# Antibody edits at the surface of a Bacillota HMA domain-containing protein

The antibody Fv covered a mixed surface on its target, an HMA domain-containing protein from Bacillota. The heavy chain lay over a lysine-rich strand region and adjoining loops, while the light chain covered a largely hydrophobic patch of helix and loop residues. All structures and binding outcomes were computed from modelled interfaces, and none was measured.

Target sequence: MICVSCPIKQDFIIEQLEKYEGEDCQFKFVEKKGIKMKFSVNIEDKEKAIAAAKRIIKATEIGSVLYFQVTEE

Starting design: VH: QVQLQHSGGGLEQPGGSLRISCAASGFDVEDSAMSWVRQAPGKGLQWVSTIIGDDGDTHYADSVRGRFTVSRDTSKNMVYLQMNSLRVEDTALYYCVKWEDDDDFWGQGTLVTVSS VL: DIQMTQSPATLSVSPGETVTLSCRASQSIFDFVAWYRHKAGQAPMILVSGASTRASGAPARFSGSGYGTEFTLTITSLQSEDFAVYYCLQNLNLAWTFGQGTKVEVK

Computed backbone of the complex, before any changes:
Amino acid sequence: MICVSCPIKQDFIIEQLEKYEGEDCQFKFVEKKGIKMKFSVNIEDKEKAIAAAKRIIKATEIGSVLYFQVTEE
Amino acid sequence: QVQLQHSGGGLEQPGGSLRISCAASGFDVEDSAMSWVRQAPGKGLQWVSTIIGDDGDTHYADSVRGRFTVSRDTSKNMVYLQMNSLRVEDTALYYCVKWEDDDDFWGQGTLVTVSS
Amino acid sequence: DIQMTQSPATLSVSPGETVTLSCRASQSIFDFVAWYRHKAGQAPMILVSGASTRASGAPARFSGSGYGTEFTLTITSLQSEDFAVYYCLQNLNLAWTFGQGTKVEVK
Repeated sequence: MICVSCPIKQDFIIEQLEKYEGEDCQFKFVEKKGIKMKFSVNIEDKEKAIAAAKRIIKATEIGSVLYFQVTEE
Repeated sequence: QVQLQHSGGGLEQPGGSLRISCAASGFDVEDSAMSWVRQAPGKGLQWVSTIIGDDGDTHYADSVRGRFTVSRDTSKNMVYLQMNSLRVEDTALYYCVKWEDDDDFWGQGTLVTVSS
Repeated sequence: DIQMTQSPATLSVSPGETVTLSCRASQSIFDFVAWYRHKAGQAPMILVSGASTRASGAPARFSGSGYGTEFTLTITSLQSEDFAVYYCLQNLNLAWTFGQGTKVEVK
């Protein structure tokens, strides 16, 4: 599981990660608690999952200027 | 249910110090972005500071940076604003605010008066 | 700092009218705008987030629009509780800025 922490644009973040169709990993929204959004991932390498989540979000116009953090749960 | 209870306001002299507090219930402060927003008499709303995330990252408006410190005590579910080197222009009603996307919650505020 | 400039400063209107309030950012802030209603003696109430998303609990008569530097809040069929001060807020990055406010008062 990984966690994305962001106080705003939460539905946008969830949509971007869940719609991602790359071959490296897939994300599924599990729950949110305050600013924290938890995702399951289909790979065990959490460093790769964290890097992918950051890349996917930062590739968007909104995500490129957004304050957020990605951590393992 | 979400509740924010203010305490610690009052009168202070220029150059003095004061700590104001916000007790949270219905959510954990470490799971939120918690802010202080103030309104001086006859003026608009002004953001003051934010504490956010598990690491307690802090951010400040230029007008208070170096003089004010936002902090929290997660075991008591409290947010604090330590105000040092107070100035007359710091006189305001201070709100504690919980931010969460398009759903925020504001306390009723506590009055801080700085005068000689 | 990003400045948020609201206009008009004061608006005198009658109940039931439709009004439009304006907010201009000093640089592009995309849609990182929220609108608040602040009635005397109460905490501010969020009306709109993300420039155009009506906040949970905000009456349907409120709508927002804009992108980049120009933003508006429209209030249709103005009610007695709507005579208040309105603020826009930019929340791009964590150095947030309120506009100076627009006072909506009864004619």

Numbering is sequential along each chain.

## Heavy-chain S32->W/D101->L and light-chain N93->L

Bearing heavy-chain S32->W/D101->L and light-chain N93->L, the binder was predicted to bind about as strongly as the starting design, which remained the current lead. Heavy-chain L101 still rested against target I8 but lost hydrogen bonds to the P7 and K9 backbone, and two salt bridges disappeared elsewhere. Heavy-chain W32 gained packing against target G34, possibly compensating, while light-chain L93 only grazed target V65.

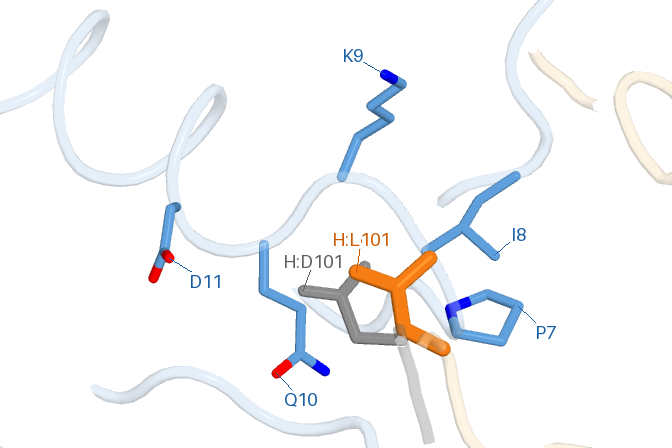
Heavy-chain D101->L is shown with the old side chain in gray, the new one in orange and target P7, I8, K9, Q10 and D11 in blue. Throughout, dashed lines are the polar contacts of just the one model drawn; some don't hold up in repeat predictions, and the text doesn't count them.

## Heavy-chain D31->Q/D54->Q and light-chain L94->F

For heavy-chain D31->Q/D54->Q with light-chain L94->F, the predicted consequence for binding was a loss. The neutral glutamines gave up salt bridges to target K33 and K36, although Q54 hydrogen-bonded to K36. Light-chain F94 lay against target Y67 as leucine had. Lost charge pairing was a plausible cause, but no edit was isolated.

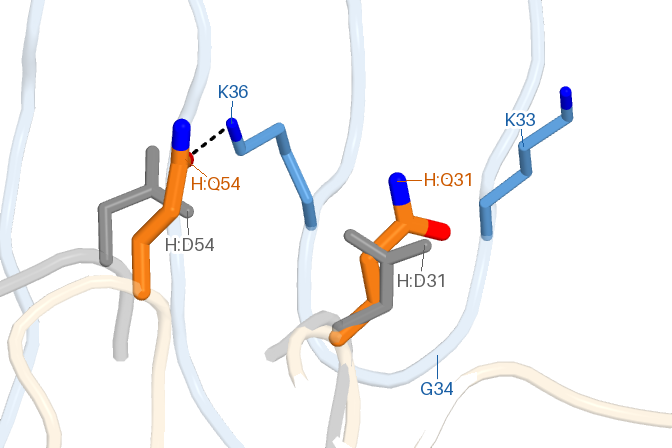
Heavy-chain D31->Q/D54->Q is shown beside target K33, G34 and K36.

## Light-chain F30->R

Where light-chain F30->R was made, predicted affinity was roughly preserved. This CDR-L1 residue exchanged packing against target helix residues E61 and V65 for a salt bridge to E61, apparently an even trade.

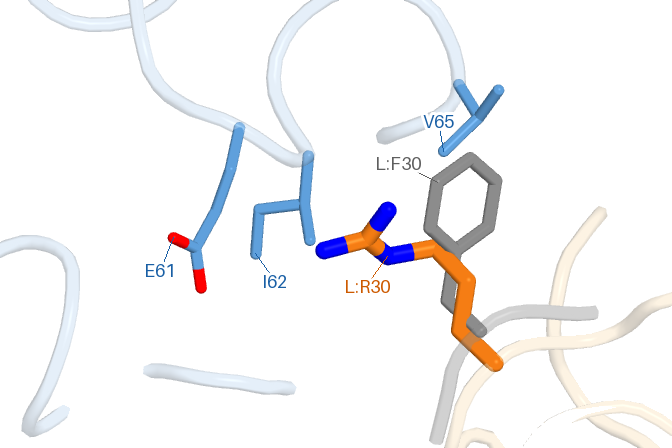
Light-chain F30->R is shown with target E61, I62 and V65.

## Light-chain D31->W

The sequence containing light-chain D31->W was predicted to bind more loosely. Tryptophan leaned on target K9 and I62 in place of a salt bridge to K9, and neighbouring light-chain F32 lost its packing against target V65. Bulk seemed a poor substitute for a polar partner to the lysine.

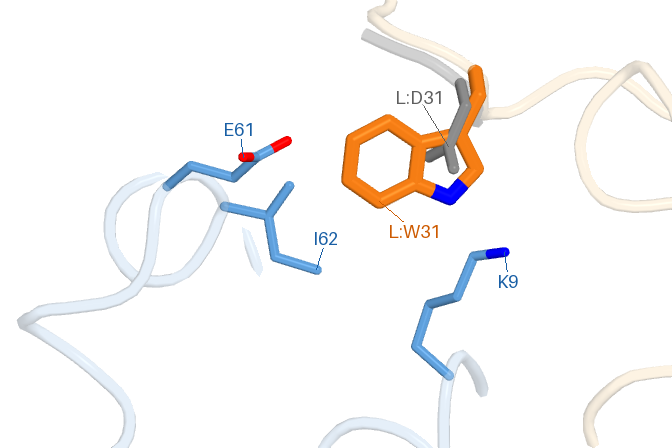
Light-chain D31->W is shown with target K9, E61 and I62.

## Heavy-chain I52->L and light-chain D31->S/F32->Y

In the variant with heavy-chain I52->L and light-chain D31->S/F32->Y, the modelled hold on the target was weaker. Light-chain S31 lost the salt bridge to target K9. Light-chain F32 had spanned target I8, K9, I62, V65 and L66, whereas tyrosine kept only K9 and I62, perhaps because its hydroxyl suited this nonpolar patch poorly. Heavy-chain L52 added contact with target Y67.

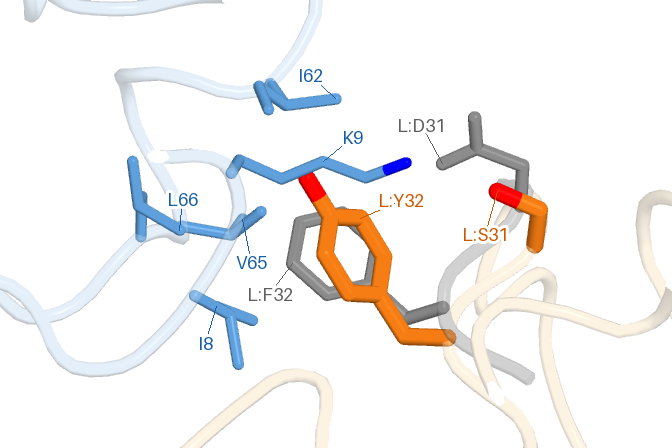
Light-chain D31->S/F32->Y is shown with target I8, K9, I62, V65 and L66.

## Heavy-chain G56->A

Bearing heavy-chain G56->A, the binder was predicted to bind more strongly and became the current lead. Neither residue made steady contact with the target, so contacts did not explain the gain. Alanine may have restrained the CDR-H2 loop, since it allows fewer backbone conformations than glycine.

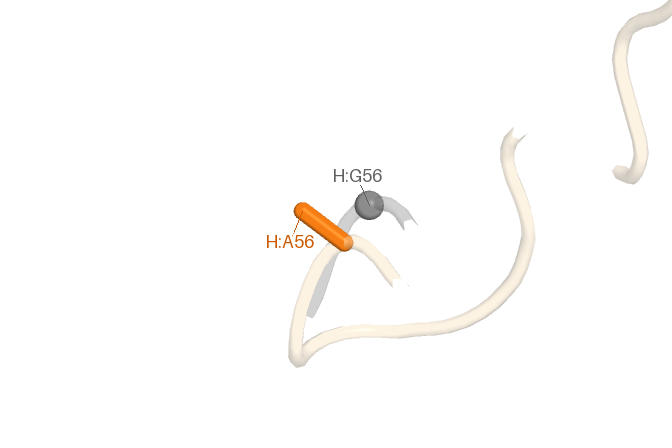
Heavy-chain G56->A is shown with no target residue close enough to draw.

## Heavy-chain D28->G/G53->A/E100->T

The computed effect of heavy-chain D28->G/G53->A/E100->T on complex formation was a loss. D28 had paired with target K33, and E100 had paired with target K32 while resting against G34. All these contacts vanished, probably outweighing the new packing of A53 against target Q69.

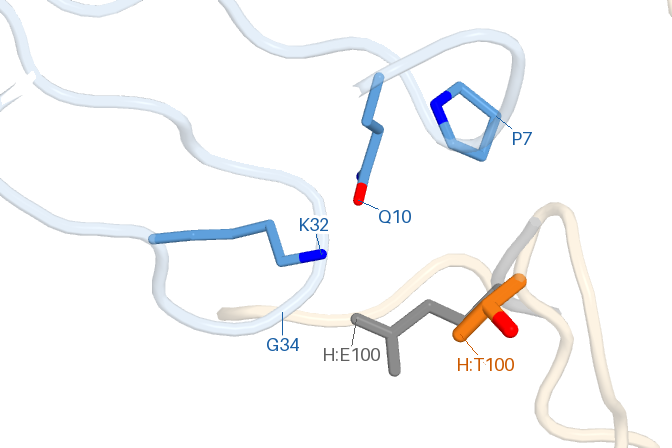
Heavy-chain E100->T is shown with target P7, Q10, K32 and G34.

## Heavy-chain I52->Y

Where heavy-chain I52->Y was made, predicted affinity fell. Tyrosine kept the CDR-H2 contacts with target P7 and I35 and added Y67, so the contacts alone did not account for the loss. A large ring with a polar tip may have fitted less comfortably than isoleucine.

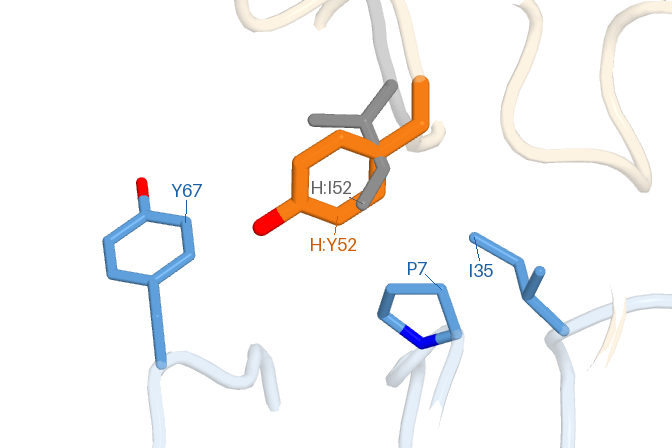
Heavy-chain I52->Y is shown among target P7, I35 and Y67.

## Heavy-chain G53->A

The sequence containing heavy-chain G53->A alone was predicted to bind about as tightly as the current lead. Glycine had brushed target I35, and alanine merely brushed Q69. This suggested that the earlier triple edit had suffered from removing the acidic residues.

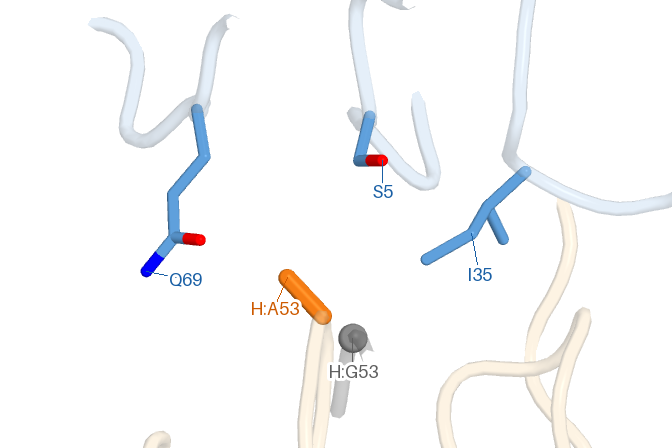
Heavy-chain G53->A is shown near target S5, I35 and Q69.

## Heavy-chain D31->R

In the heavy-chain D31->R variant, the predicted hold on the target was weaker. The backbone hydrogen bond to target I35 survived, but the salt bridges to K33 and K36 did not. A positive charge beside two lysines was the likely cost.

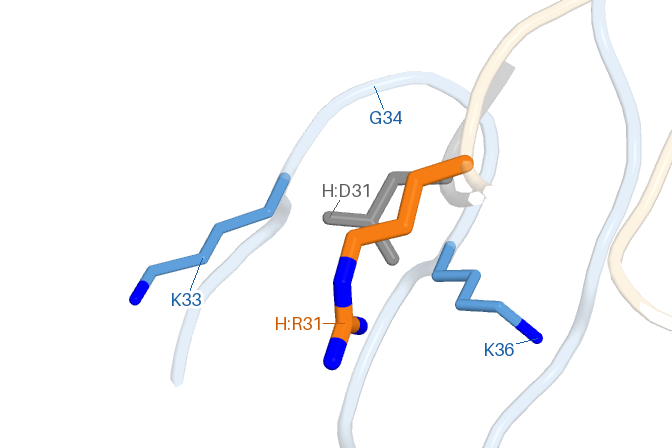
Heavy-chain D31->R is shown with target K33, G34 and K36.

## Heavy-chain S32->I

Bearing heavy-chain S32->I, the binder had about the same predicted binding strength. Serine had skimmed target I35, while isoleucine settled against G34, as tryptophan had. That CDR-H1 contact appeared to add little by itself.

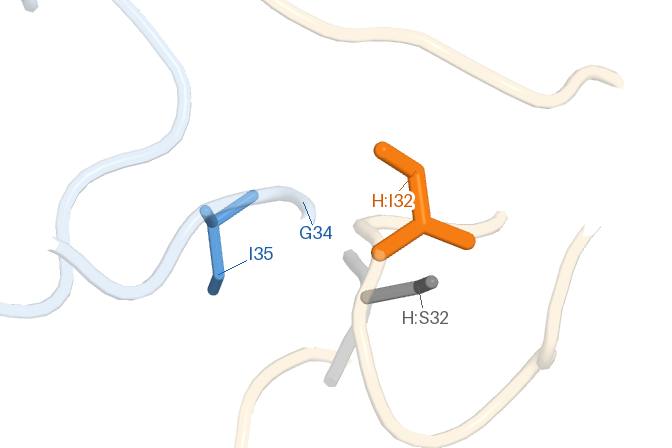
Heavy-chain S32->I is shown beside target G34 and I35.

## Light-chain L92->M

For light-chain L92->M, the predicted consequence for binding was a gain, and the edit joined heavy-chain G56->A in the current lead. Both side chains at this CDR-L3 position lay against target V65, so no new contact explained the result. Flexible, unbranched methionine may have adapted better to the valine.

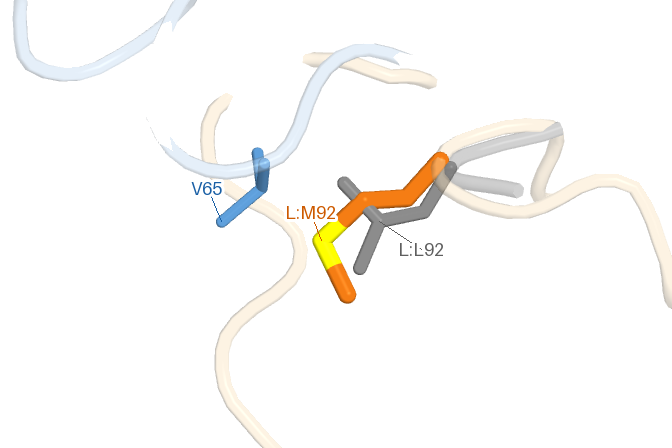
Light-chain L92->M is shown with target V65.

## Heavy-chain S32->A/D101->P and light-chain F32->S

Where heavy-chain S32->A/D101->P and light-chain F32->S were made, predicted affinity dropped sharply. Light-chain S32 only grazed target I8 and K9, leaving most of the hydrophobic patch. Heavy-chain P101, which lacks a backbone NH, lost the hydrogen bonds to target P7 and K9 and moved from I8 to Q10. Heavy-chain A32 still only skimmed target I35, so the other two edits were the likelier causes.

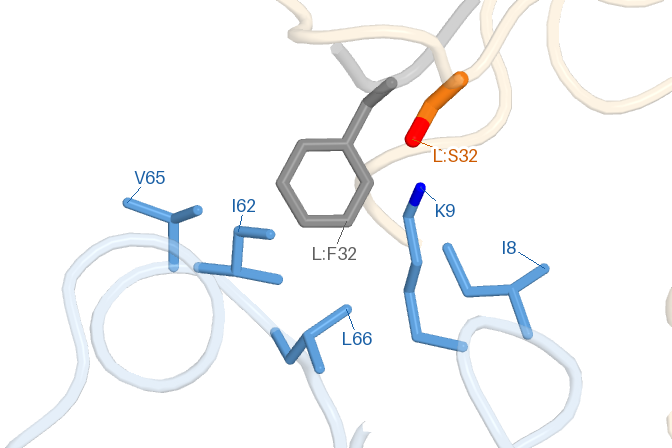
Light-chain F32->S is shown with target I8, K9, I62, V65 and L66.

## Light-chain D31->N

The sequence containing light-chain D31->N bound with essentially unchanged predicted tightness, and the current lead stayed in place. A hydrogen bond replaced the salt bridge to target K9, suggesting that a neutral polar partner was enough for this lysine.

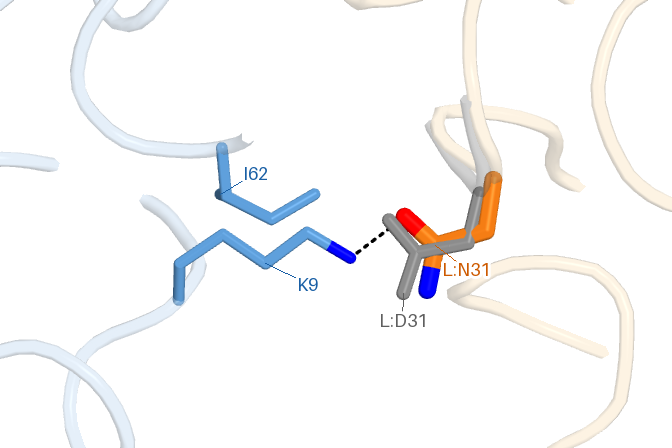
Light-chain D31->N is shown near target K9 and I62.

## Heavy-chain E30->I and light-chain D31->N/F32->S

In the variant with heavy-chain E30->I and light-chain D31->N/F32->S, the computed hold on the target was weaker. Both new light-chain residues hydrogen-bonded to target K9, but the broad phenylalanine packing was gone. Heavy-chain position 30 made only glancing contact with target K36 either way. Since D31->N alone was tolerated, the missing ring was the probable cause.

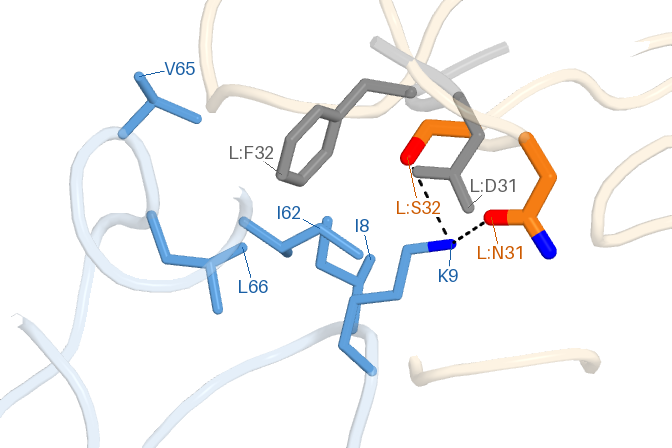
Light-chain D31->N/F32->S is shown with target I8, K9, I62, V65 and L66.

## Heavy-chain D28->T/D104->T and light-chain M92->L

Bearing heavy-chain D28->T/D104->T and light-chain M92->L, the binder was predicted to bind less strongly. Heavy-chain T28 lost the salt bridge to target K33, while position 104 had no steady contact before or after. Light-chain L92 still met target V65 but reversed an earlier gain, so the loss could not be assigned to charge alone.

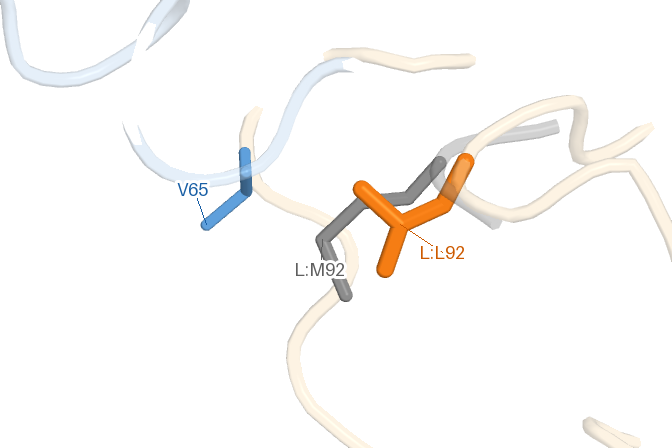
Light-chain M92->L is shown with target V65.

## Heavy-chain G53->L/W99->F and light-chain D31->N

The predicted effect of heavy-chain G53->L/W99->F with light-chain D31->N on binding was a gain, and all three edits entered the current lead. Heavy-chain L53 lay against target Y67 and Q69, where glycine had made only marginal contacts. Heavy-chain F99 gave up tryptophan's packing against target P7 and I8, and light-chain N31 again hydrogen-bonded to target K9. Leucine's longer nonpolar reach was a plausible source of the gain, although it was not tested alone.

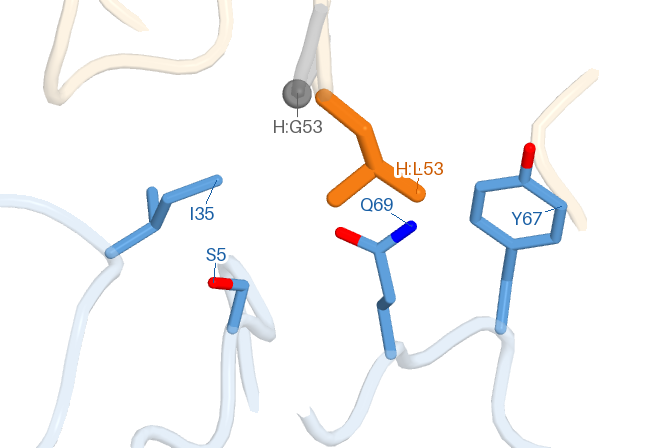
Heavy-chain G53->L is shown with target S5, I35, Y67 and Q69.

## Light-chain F30->Y

Where light-chain F30->Y was made, predicted affinity held about steady, and the edit was not carried forward. Tyrosine covered target E61 and V65 just as phenylalanine had, consistent with the tolerance seen for arginine.

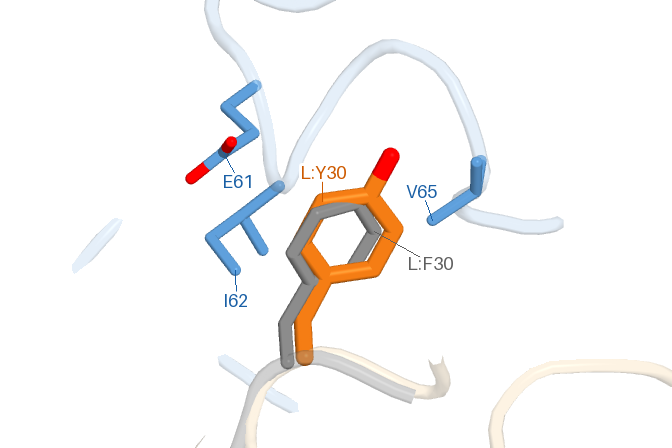
Light-chain F30->Y is shown beside target E61, I62 and V65.

## Heavy-chain G53->L/G56->A/W99->F and light-chain D31->N/L92->M

The best design combined these five edits. It was predicted to bind far better than the starting design, and its interface was modelled with confidence.

Final design: VH: QVQLQHSGGGLEQPGGSLRISCAASGFDVEDSAMSWVRQAPGKGLQWVSTIILDDADTHYADSVRGRFTVSRDTSKNMVYLQMNSLRVEDTALYYCVKFEDDDDFWGQGTLVTVSS VL: DIQMTQSPATLSVSPGETVTLSCRASQSIFNFVAWYRHKAGQAPMILVSGASTRASGAPARFSGSGYGTEFTLTITSLQSEDFAVYYCLQNMNLAWTFGQGTKVEVK

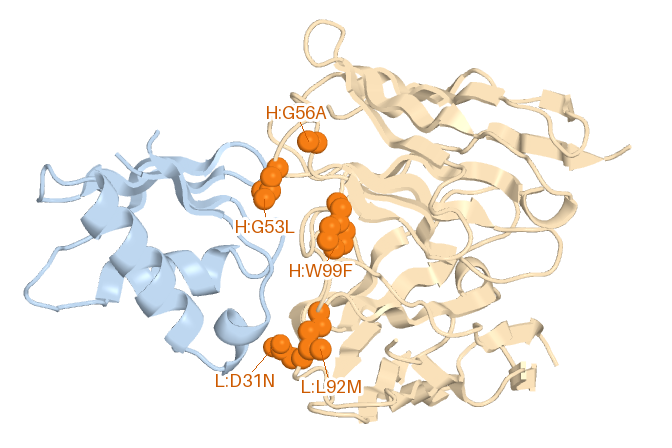
The whole final complex is shown with the target in pale blue, the binder in pale orange and side chains that differ from the start as orange spheres.

## What this target wants from a binder

The predictions favored acidic heavy-chain residues facing the target's lysine cluster, most clearly D31 against K33 and K36. Support for heavy-chain D28 and E100 came only from combined edits. On the hydrophobic patch, they favored light-chain F32 across target I8, I62, V65 and L66, with light-chain M92 against V65. Target K9 was suited by aspartate or asparagine at light-chain position 31.

In CDR-H2, the favored arrangement had I52 against target P7 and I35, L53 against target Y67 and Q69, and alanine at the noncontacting position 56. Light-chain position 30 and heavy-chain position 32 tolerated the single edits tried.

The predictions disfavored arginine at heavy-chain position 31 and large aromatics at heavy-chain position 52 or light-chain position 31. Combinations that replaced light-chain F32 also lost predicted affinity, most severely the one that included proline at heavy-chain position 101.